Substitutions in a nanobody against a CVNH domain-containing protein

The surface this nanobody covers is almost entirely helical, with exposed hydrophobic side chains interspersed among serines, a threonine and a few acidic residues. It belongs to a CVNH domain-containing protein from Halomonadaceae, and the sequence here may be just one domain of it. All structures and binding outcomes below are computed, and none has been measured.

Target: MKAIKVAANAAVLGTCLVSISVGAQQVPRFNVEAHCEQVASISGDSSNMLYNSCIDIEQTAYSGLKGQWSSLPANIQNHCRDVASVTGPGSYSLLESCVDMEVSAGNNRSEFSFD

Starting nanobody: EVQLVESGGGVVQPGGSLRLSCAASGFDVIFRVMYWYRQAAGIERELIASIFIDGGTLYVDSVKGRFTISRDNSENTMYLQMNSLRAEDTGLYYCAAKLSPREVRRTGKRYKYWGQGTLVTVSS

The two are predicted to dock like this:
């Protein structure tokens, strides 16, 4: 009874949902540790405090982006991916700020007038 | 306790310049992503500039080339240098910072902190 319930629920629902959700809608994968090593070394000597703060900031931004990424228009996804990667490995905090700015701009689009 | 205090707002003519300050206490400005927001009358607050741990910056297009975000670790202060000001730059300017969920649990502090705002009026 227990094995049948667990197997049936996991196999049927998990397989279908995993197939639907995986491919097209994930946040880009950045090498966050490489990014944060660069941040930690910015003044010459590597700083463990800067590295750890960078990781915390990147983790928080990544977690926030996971929940909204698939609902973003493709043009915002593509533009902000390019912005976030311009300096190397990529940064989720940069990606998050870009997304915030682009979404806000989309909500306040300018209108043209010939008057 | 975490506090952010903006200053430097005022009345200025179009084409003029202003420098806003955001004095921080309760954390070091170099260990956080920090933000400037702007709120014009009748509009939601909008993010206009960010400064990242590595000193990198990001701006909305409407201010890019005219505004510069920076910070000074020795004063624990973030700045917004605003040049070539236009009437549409009029609004209440806020600085902000975020703490991680781990920091919030460890310290009992809030997730996001705002200053009380400083008013910038660009008019002839």
């Amino acid at each position: 009874m227990k094995a049948i319930k667990v197997a049936a629920n996991a196999a049927v629902l998990g397989t279908c949902l995993v197939s639907i959700s995986v491919g097209a809608q994930q946040v880009p994968r950045f090498n966050v540790e490489a990014h944060c090593e660069q941040v930690a070394s910015i003044s010459g000597d590597s700083s463990n405090m800067l590295y750890n703060s960078c990781i915390d900031i990147e983790q928080t931004a990544y977690s926030g982006l996971k929940g909204q990424w698939s609902s973003l228009p493709a043009n915002i996804q593509n533009h902000c991916r390019d912005v976030a990667s311009v300096t190397g490995p990529g940064s989720y905090s940069l990606l998050e700020s870009c997304v915030d700015m682009e979404v806000s701009a989309g909500n306040n689009r300018s209108e043209f007038s010939f008057d | 306790e975490v506090q952010l205090v903006e200053s430097g707002g005022g009345v200025v003519q179009p084409g003029g310049s202003l420098r806003l300050s955001c004095a921080a206490s309760g954390f070091d400005v170099i260990f956080r992503v920090m933000y400037w927001y702007r709120q014009a009358a009748g509009i939601e607050r909008e993010l206009i500039a960010s400064i990242f741990i590595d000193g990198g910056t990001l701006y909305v297009d409407s201010v890019k080339g005219r505004f510069t975000i920076s910070r000074d670790n020795s004063e624990n202060t973030m700045y917004l240098q605003m040049n070539s000001l236009r009437a549409e730059d009029t609004g209440l300017y806020y600085c902000a910072a975020k703490l991680s969920p781990r920091e919030v649990r460890r310290t009992g502090k809030r997730y996001k902190y705002w200053g009380q705002g400083t008013l910038v009026t660009v008019s002839s």

Numbering runs sequentially along each chain, without an antibody scheme. Each candidate is built on the template, meaning the best design so far.

According to the structural model, the first substitution, L58V, greatly decreases binding. In the template, this CDR2 leucine rests against target L94, S97, C98 and M101. Valine is shorter and branches closer to the backbone, so it probably cannot fill that patch. The candidate has no reliable bound position in which to check this, and it is dropped.

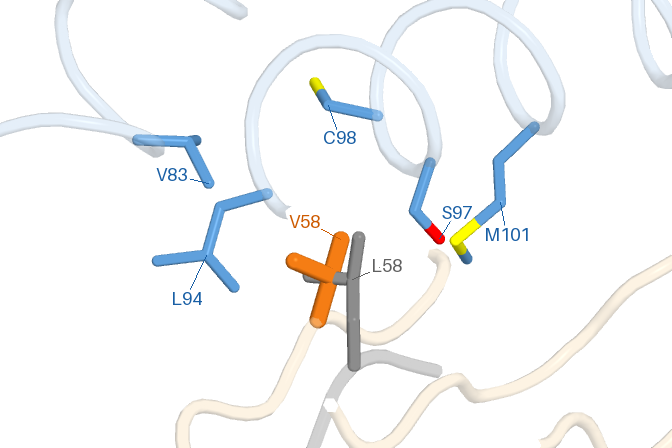
L58V beside target L94, S97, C98 and M101, with the old side chain in gray, the new one in orange and target residues in blue. Only one of the repeated predictions is pictured each time, with dashes for its possible hydrogen bonds; the text goes by what most predictions agree on, which may be fewer bonds.

F31M with R102Y is likely a major setback. F31 in CDR1 lies against target M49, L50 and S53, while R102 in CDR3 forms a salt bridge with target D56. The candidate gives up both that ring and that charge and cannot be placed with confidence. Either loss could be responsible.

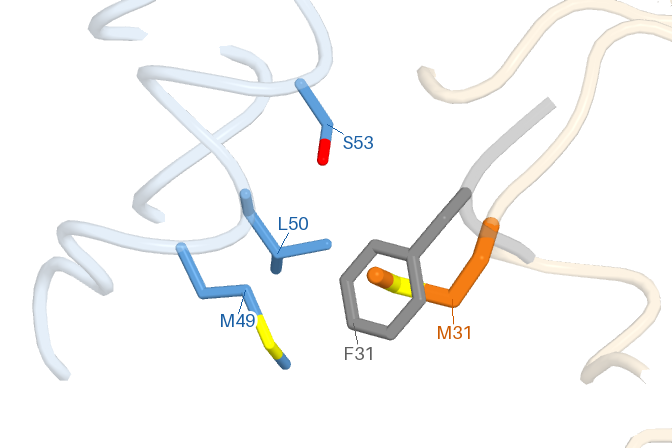
F31M near target M49, L50 and S53.

Here's what F31D does to this binder: it sharply lowers predicted affinity. No dependable complex emerges, but the chemistry suggests a reason. A short, charged aspartate would be costly to bury against target M49 and L50, which the phenyl ring covered.

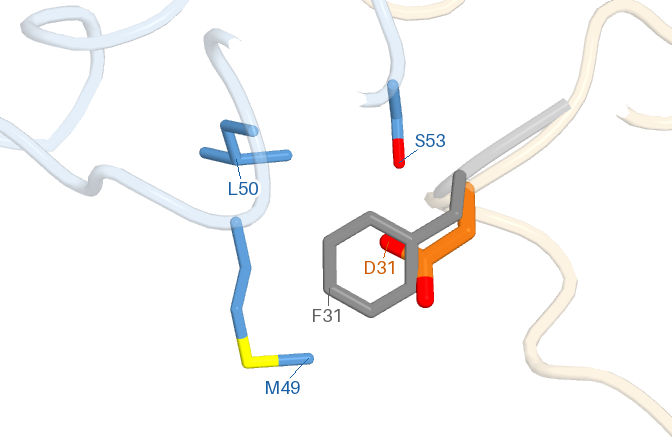
F31D laid onto the template's pose, with target M49, L50 and S53.

Incorporating S50H and P101T is expected to reduce affinity severely. The small CDR2 serine hydrogen bonds to target S97, and the CDR3 proline sits against target T60. Histidine may be too bulky for the serine's place, but the binding mode is uncertain and the two effects cannot be separated.

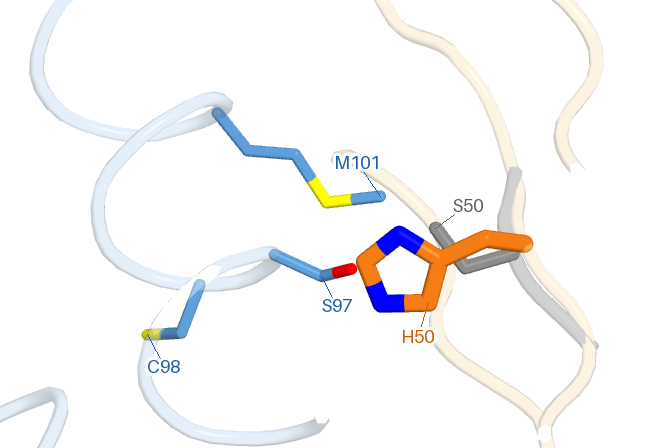
S50H overlaid on the template's pose, near target S97, C98 and M101.

In the model, F31Y with V33I decreases binding by a wide margin. Both are modest enlargements in CDR1, adding a hydroxyl to the ring facing target M49, L50 and S53 and a carbon to the valine touching target I57. Crowding is possible, though there is no trustworthy geometry to show where. The starting design remains the template.

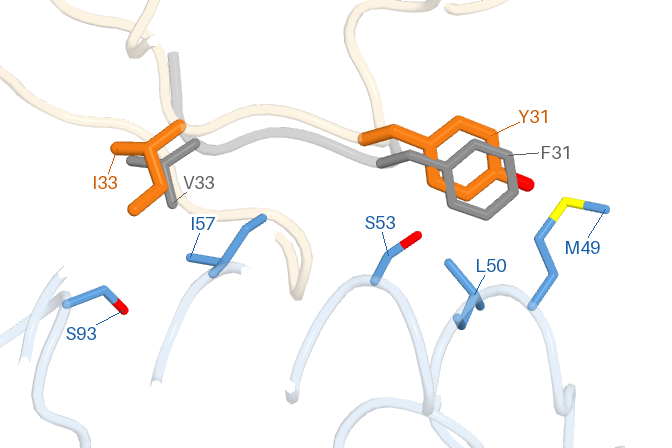
F31Y and V33I with target M49, L50, S53, I57 and S93.

F31Y with I53L is likely an improvement. Y31 meets target M49, L50 and S53 just as phenylalanine did, and L53 in CDR2 keeps the isoleucine's contacts with target V39, S53, C54 and I57. The contacts therefore don't explain the gain. Since tyrosine is acceptable here, V33I becomes the stronger suspect in the previous candidate, although it was never tested alone. This pair becomes the template.

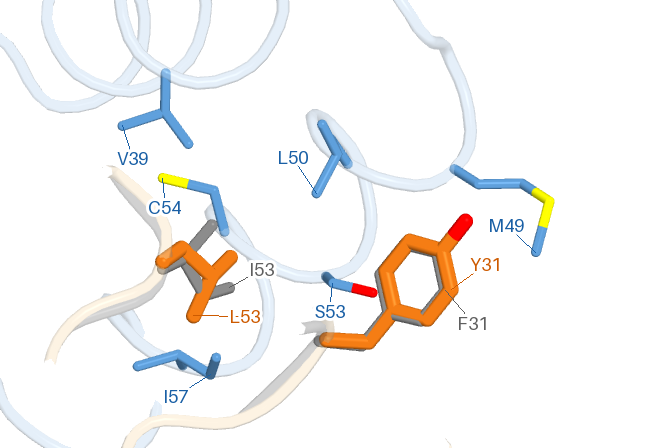
I53L and F31Y among target V39, M49, L50, S53, C54 and I57.

Here's what P101A and Y111F do together in CDR3: they raise predicted affinity. In the current template, P101 leans on target D56. Alanine touches D56 and Q59 and makes backbone hydrogen bonds with D56 and T60, while F111 loses the tyrosine's contact with T60. Elsewhere, binder K98 gains contact with target I57 and A61, binder L99 gains a backbone hydrogen bond to T60, and binder L53 leaves I57.

Replacing proline frees a backbone NH and may let the loop settle closer to the helix, but the credit belongs to the pair. Both are carried forward.

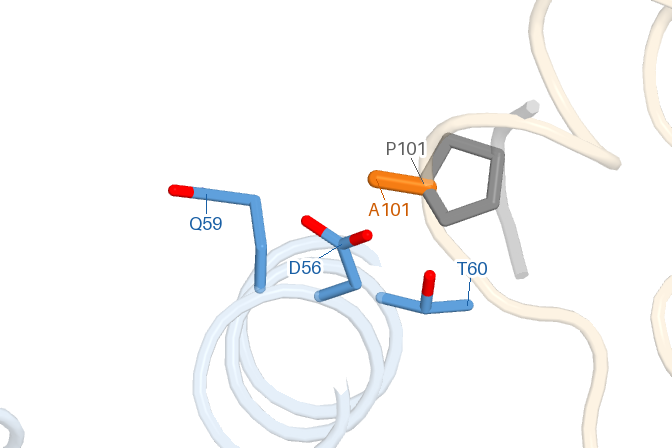
P101A beside target D56, Q59 and T60.

Incorporating V33R and L58W is predicted to cut affinity drastically. The first puts a long, charged side chain where valine met target I57. The second puts a large indole where leucine met target L94, S97, C98 and M101. Either might overfill its site, and the model finds no convincing way to seat the candidate.

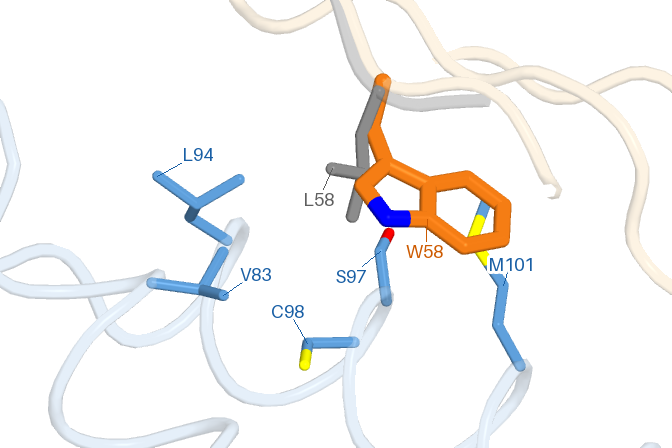
L58W laid onto the template's pose, near target L94, S97, C98 and M101.

According to the model, L99M decreases binding. This CDR3 position loses its backbone hydrogen bond to target T60, and methionine finds no lasting contact in exchange. Neighboring binder K98 also comes off target I57, T60 and A61, although binder L53 regains I57. Leucine seems to matter indirectly, perhaps by holding the loop in shape, and it stays.

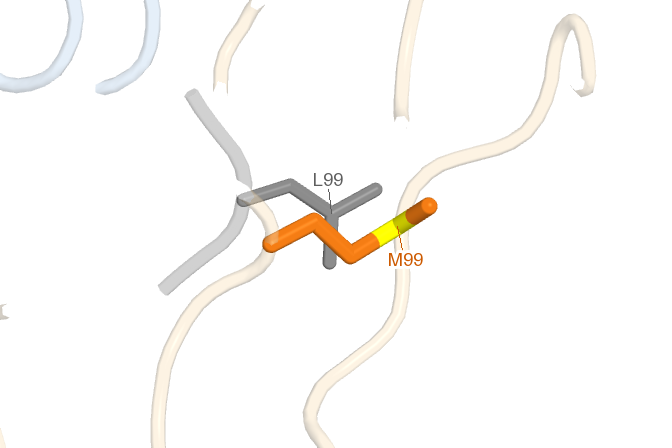
L99M, with no target residue close enough to be drawn.

Y59F is likely a wash. This CDR2 residue only grazes target M101 with or without its hydroxyl, so presumably little is at stake. The template keeps tyrosine.

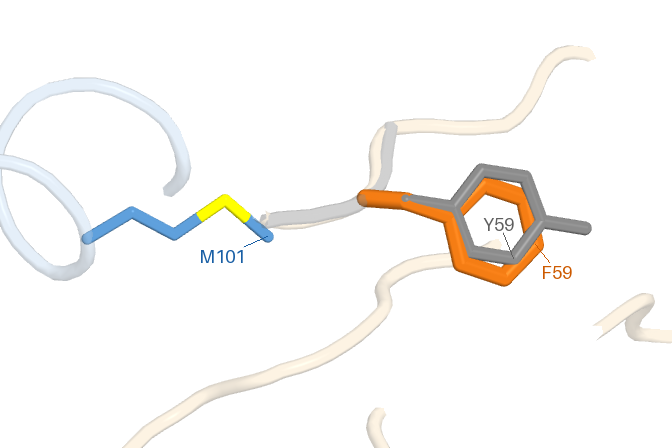
Y59F next to target M101.

Here's what F52M with D54N does: it lowers computed affinity a great deal. In CDR2, F52 covers target S93, L94 and S97, whereas methionine misses S97. D54 sits against target V39, whereas asparagine merely brushes H35, V39 and I42. Both positions loosen, and either could account for the drop.

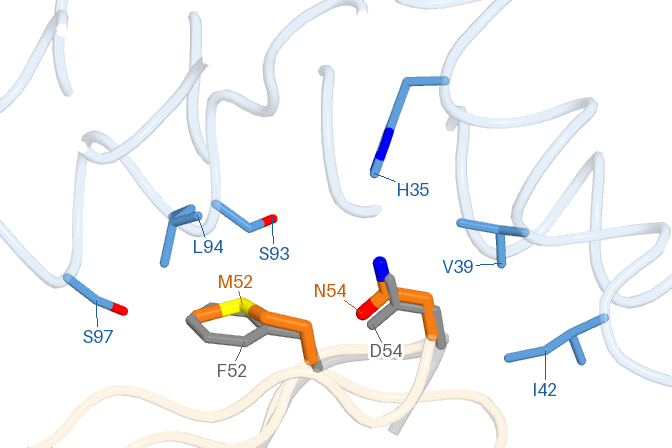
F52M and D54N with target H35, V39, I42, S93, L94 and S97.

Incorporating D28T and Y31A in CDR1 is expected to reduce affinity. Position 28 has no persistent target contact before or after. At 31, the ring's packing against target M49, L50 and S53 gives way to glancing contact with L50, S53 and I57. The missing ring is the more plausible cause, though the pairing leaves that unproven. Neither substitution is kept.

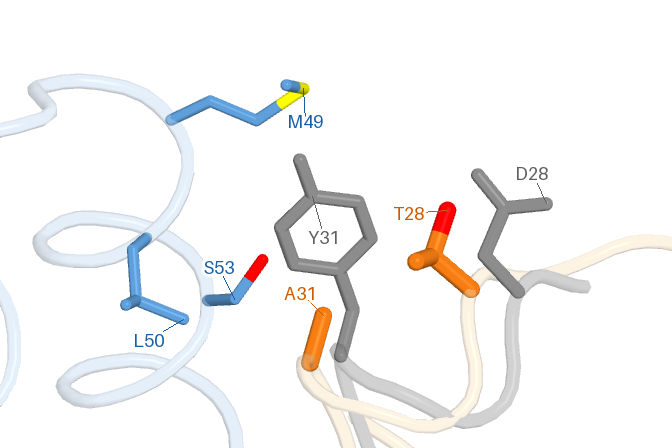
Y31A and D28T with target M49, L50 and S53.

The structural model has F52V with D54F decreasing binding steeply. Valine offers much less surface than the ring that covered target S93, L94 and S97, and phenylalanine is far larger than the aspartate beside target V39. Without a credible bound structure, a gap at one site and crowding at the other are both only possibilities.

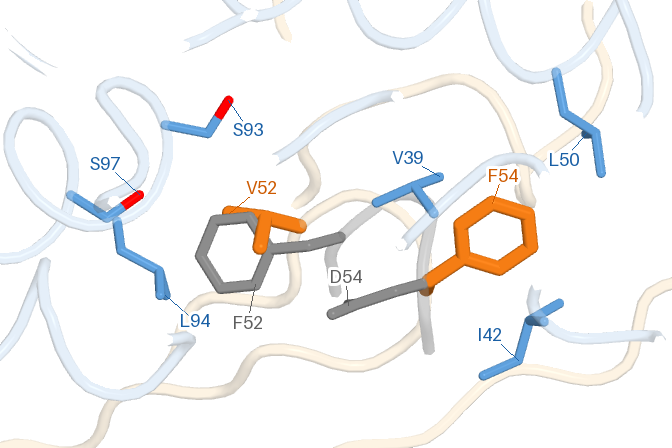
F52V and D54F near target V39, I42, L50, S93, L94 and S97.

F52I alone is likely a large setback. Like methionine, isoleucine retains target S93 and L94 but loses S97. Other contacts go too: binder L58 leaves target L94, binder K98 leaves I57, and binder L99 loses its hydrogen bond to T60, while binder L53 picks up I57. Hydrophobicity alone appears insufficient at 52, where the flat ring may help position the wider interface. The template keeps F52.

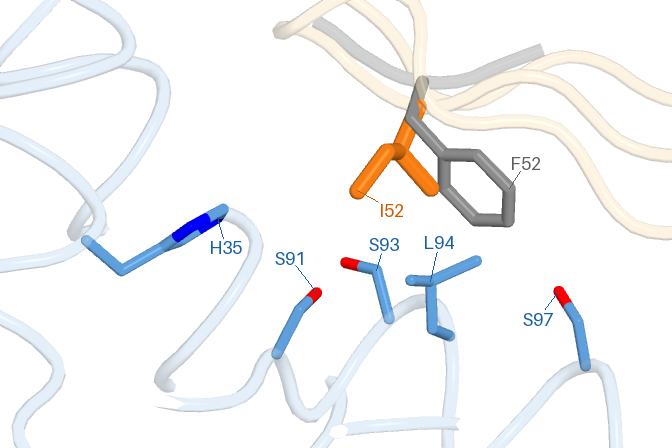
F52I with target H35, S91, S93, L94 and S97.

Here's what K98M does to the binder: it raises predicted affinity. Methionine preserves this CDR3 position's packing against target I57, T60 and A61 but gives up the salt bridge to E96. Binder Y35 now hydrogen bonds to E96, framework Y37 meets target D100, and binder L53 returns to I57, while binder A101 loses its backbone-to-backbone bond with target D56.

The lysine's hydrocarbon stem may have been its most useful part, and methionine would supply similar packing with no charge to desolvate. K98M joins the template.

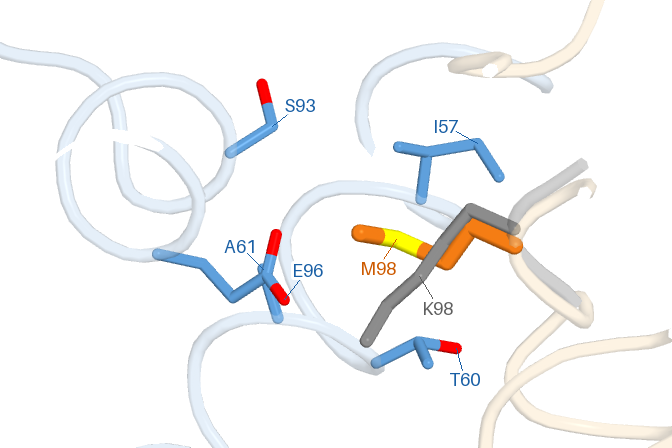
K98M among target I57, T60, A61, S93 and E96.

Incorporating S50T and D54V is predicted to reduce affinity. Threonine keeps the hydrogen bond to target S97 and adds packing there, valine trades target V39 for I42 and L50, and binder Y35 gains packing against target E96. These contacts offer no clear reason for the loss, and the template is unchanged.

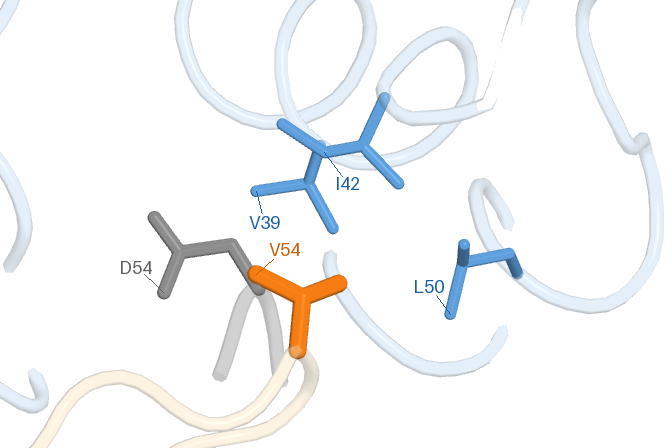
D54V near target V39, I42 and L50.

The best design overall carries F31Y, I53L, K98M, P101A and Y111F. It has a confidently modelled interface and is predicted to bind far better than the start.

Final nanobody: EVQLVESGGGVVQPGGSLRLSCAASGFDVIYRVMYWYRQAAGIERELIASIFLDGGTLYVDSVKGRFTISRDNSENTMYLQMNSLRAEDTGLYYCAAMLSAREVRRTGKRFKYWGQGTLVTVSS

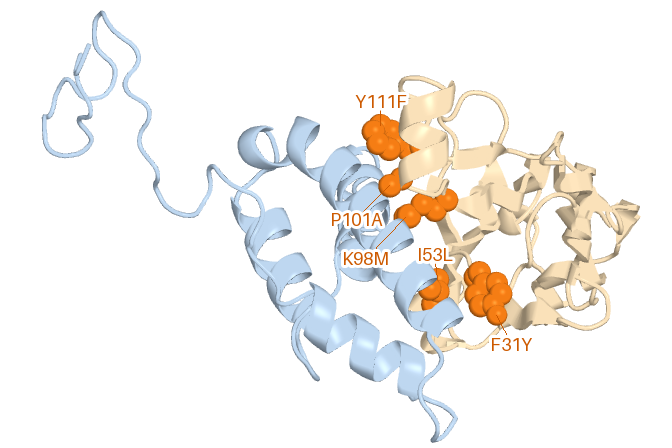
The final complex, with the target in pale blue, the binder in pale orange and side chains that differ from the start as orange spheres.

Against this target, the predictions favor closely fitted, mostly hydrophobic side chains. Binder F52 and L58, supported by framework L47 and V60, cover the target helix from S93 to M101, with a small serine at binder position 50 hydrogen bonding to S97. The target stretch from M49 to I57 is best served by an aromatic ring at binder position 31, valine at 33 and, alongside Y31, leucine at 53. In CDR3, the preference is for uncharged methionine at 98, leucine at 99 and alanine at 101 (tested together with F111), in a loop that makes backbone hydrogen bonds with target D56 and T60. Target E96 and D100 find polar partners in binder Y35, K112 and Y37.

The predictions argue most directly against aspartate at binder position 31, losing the ring at 52, shortening L58 and putting methionine at 99. Enlarging 33, 50 or 58 and replacing D54 also look risky, though those substitutions were only tried in pairs.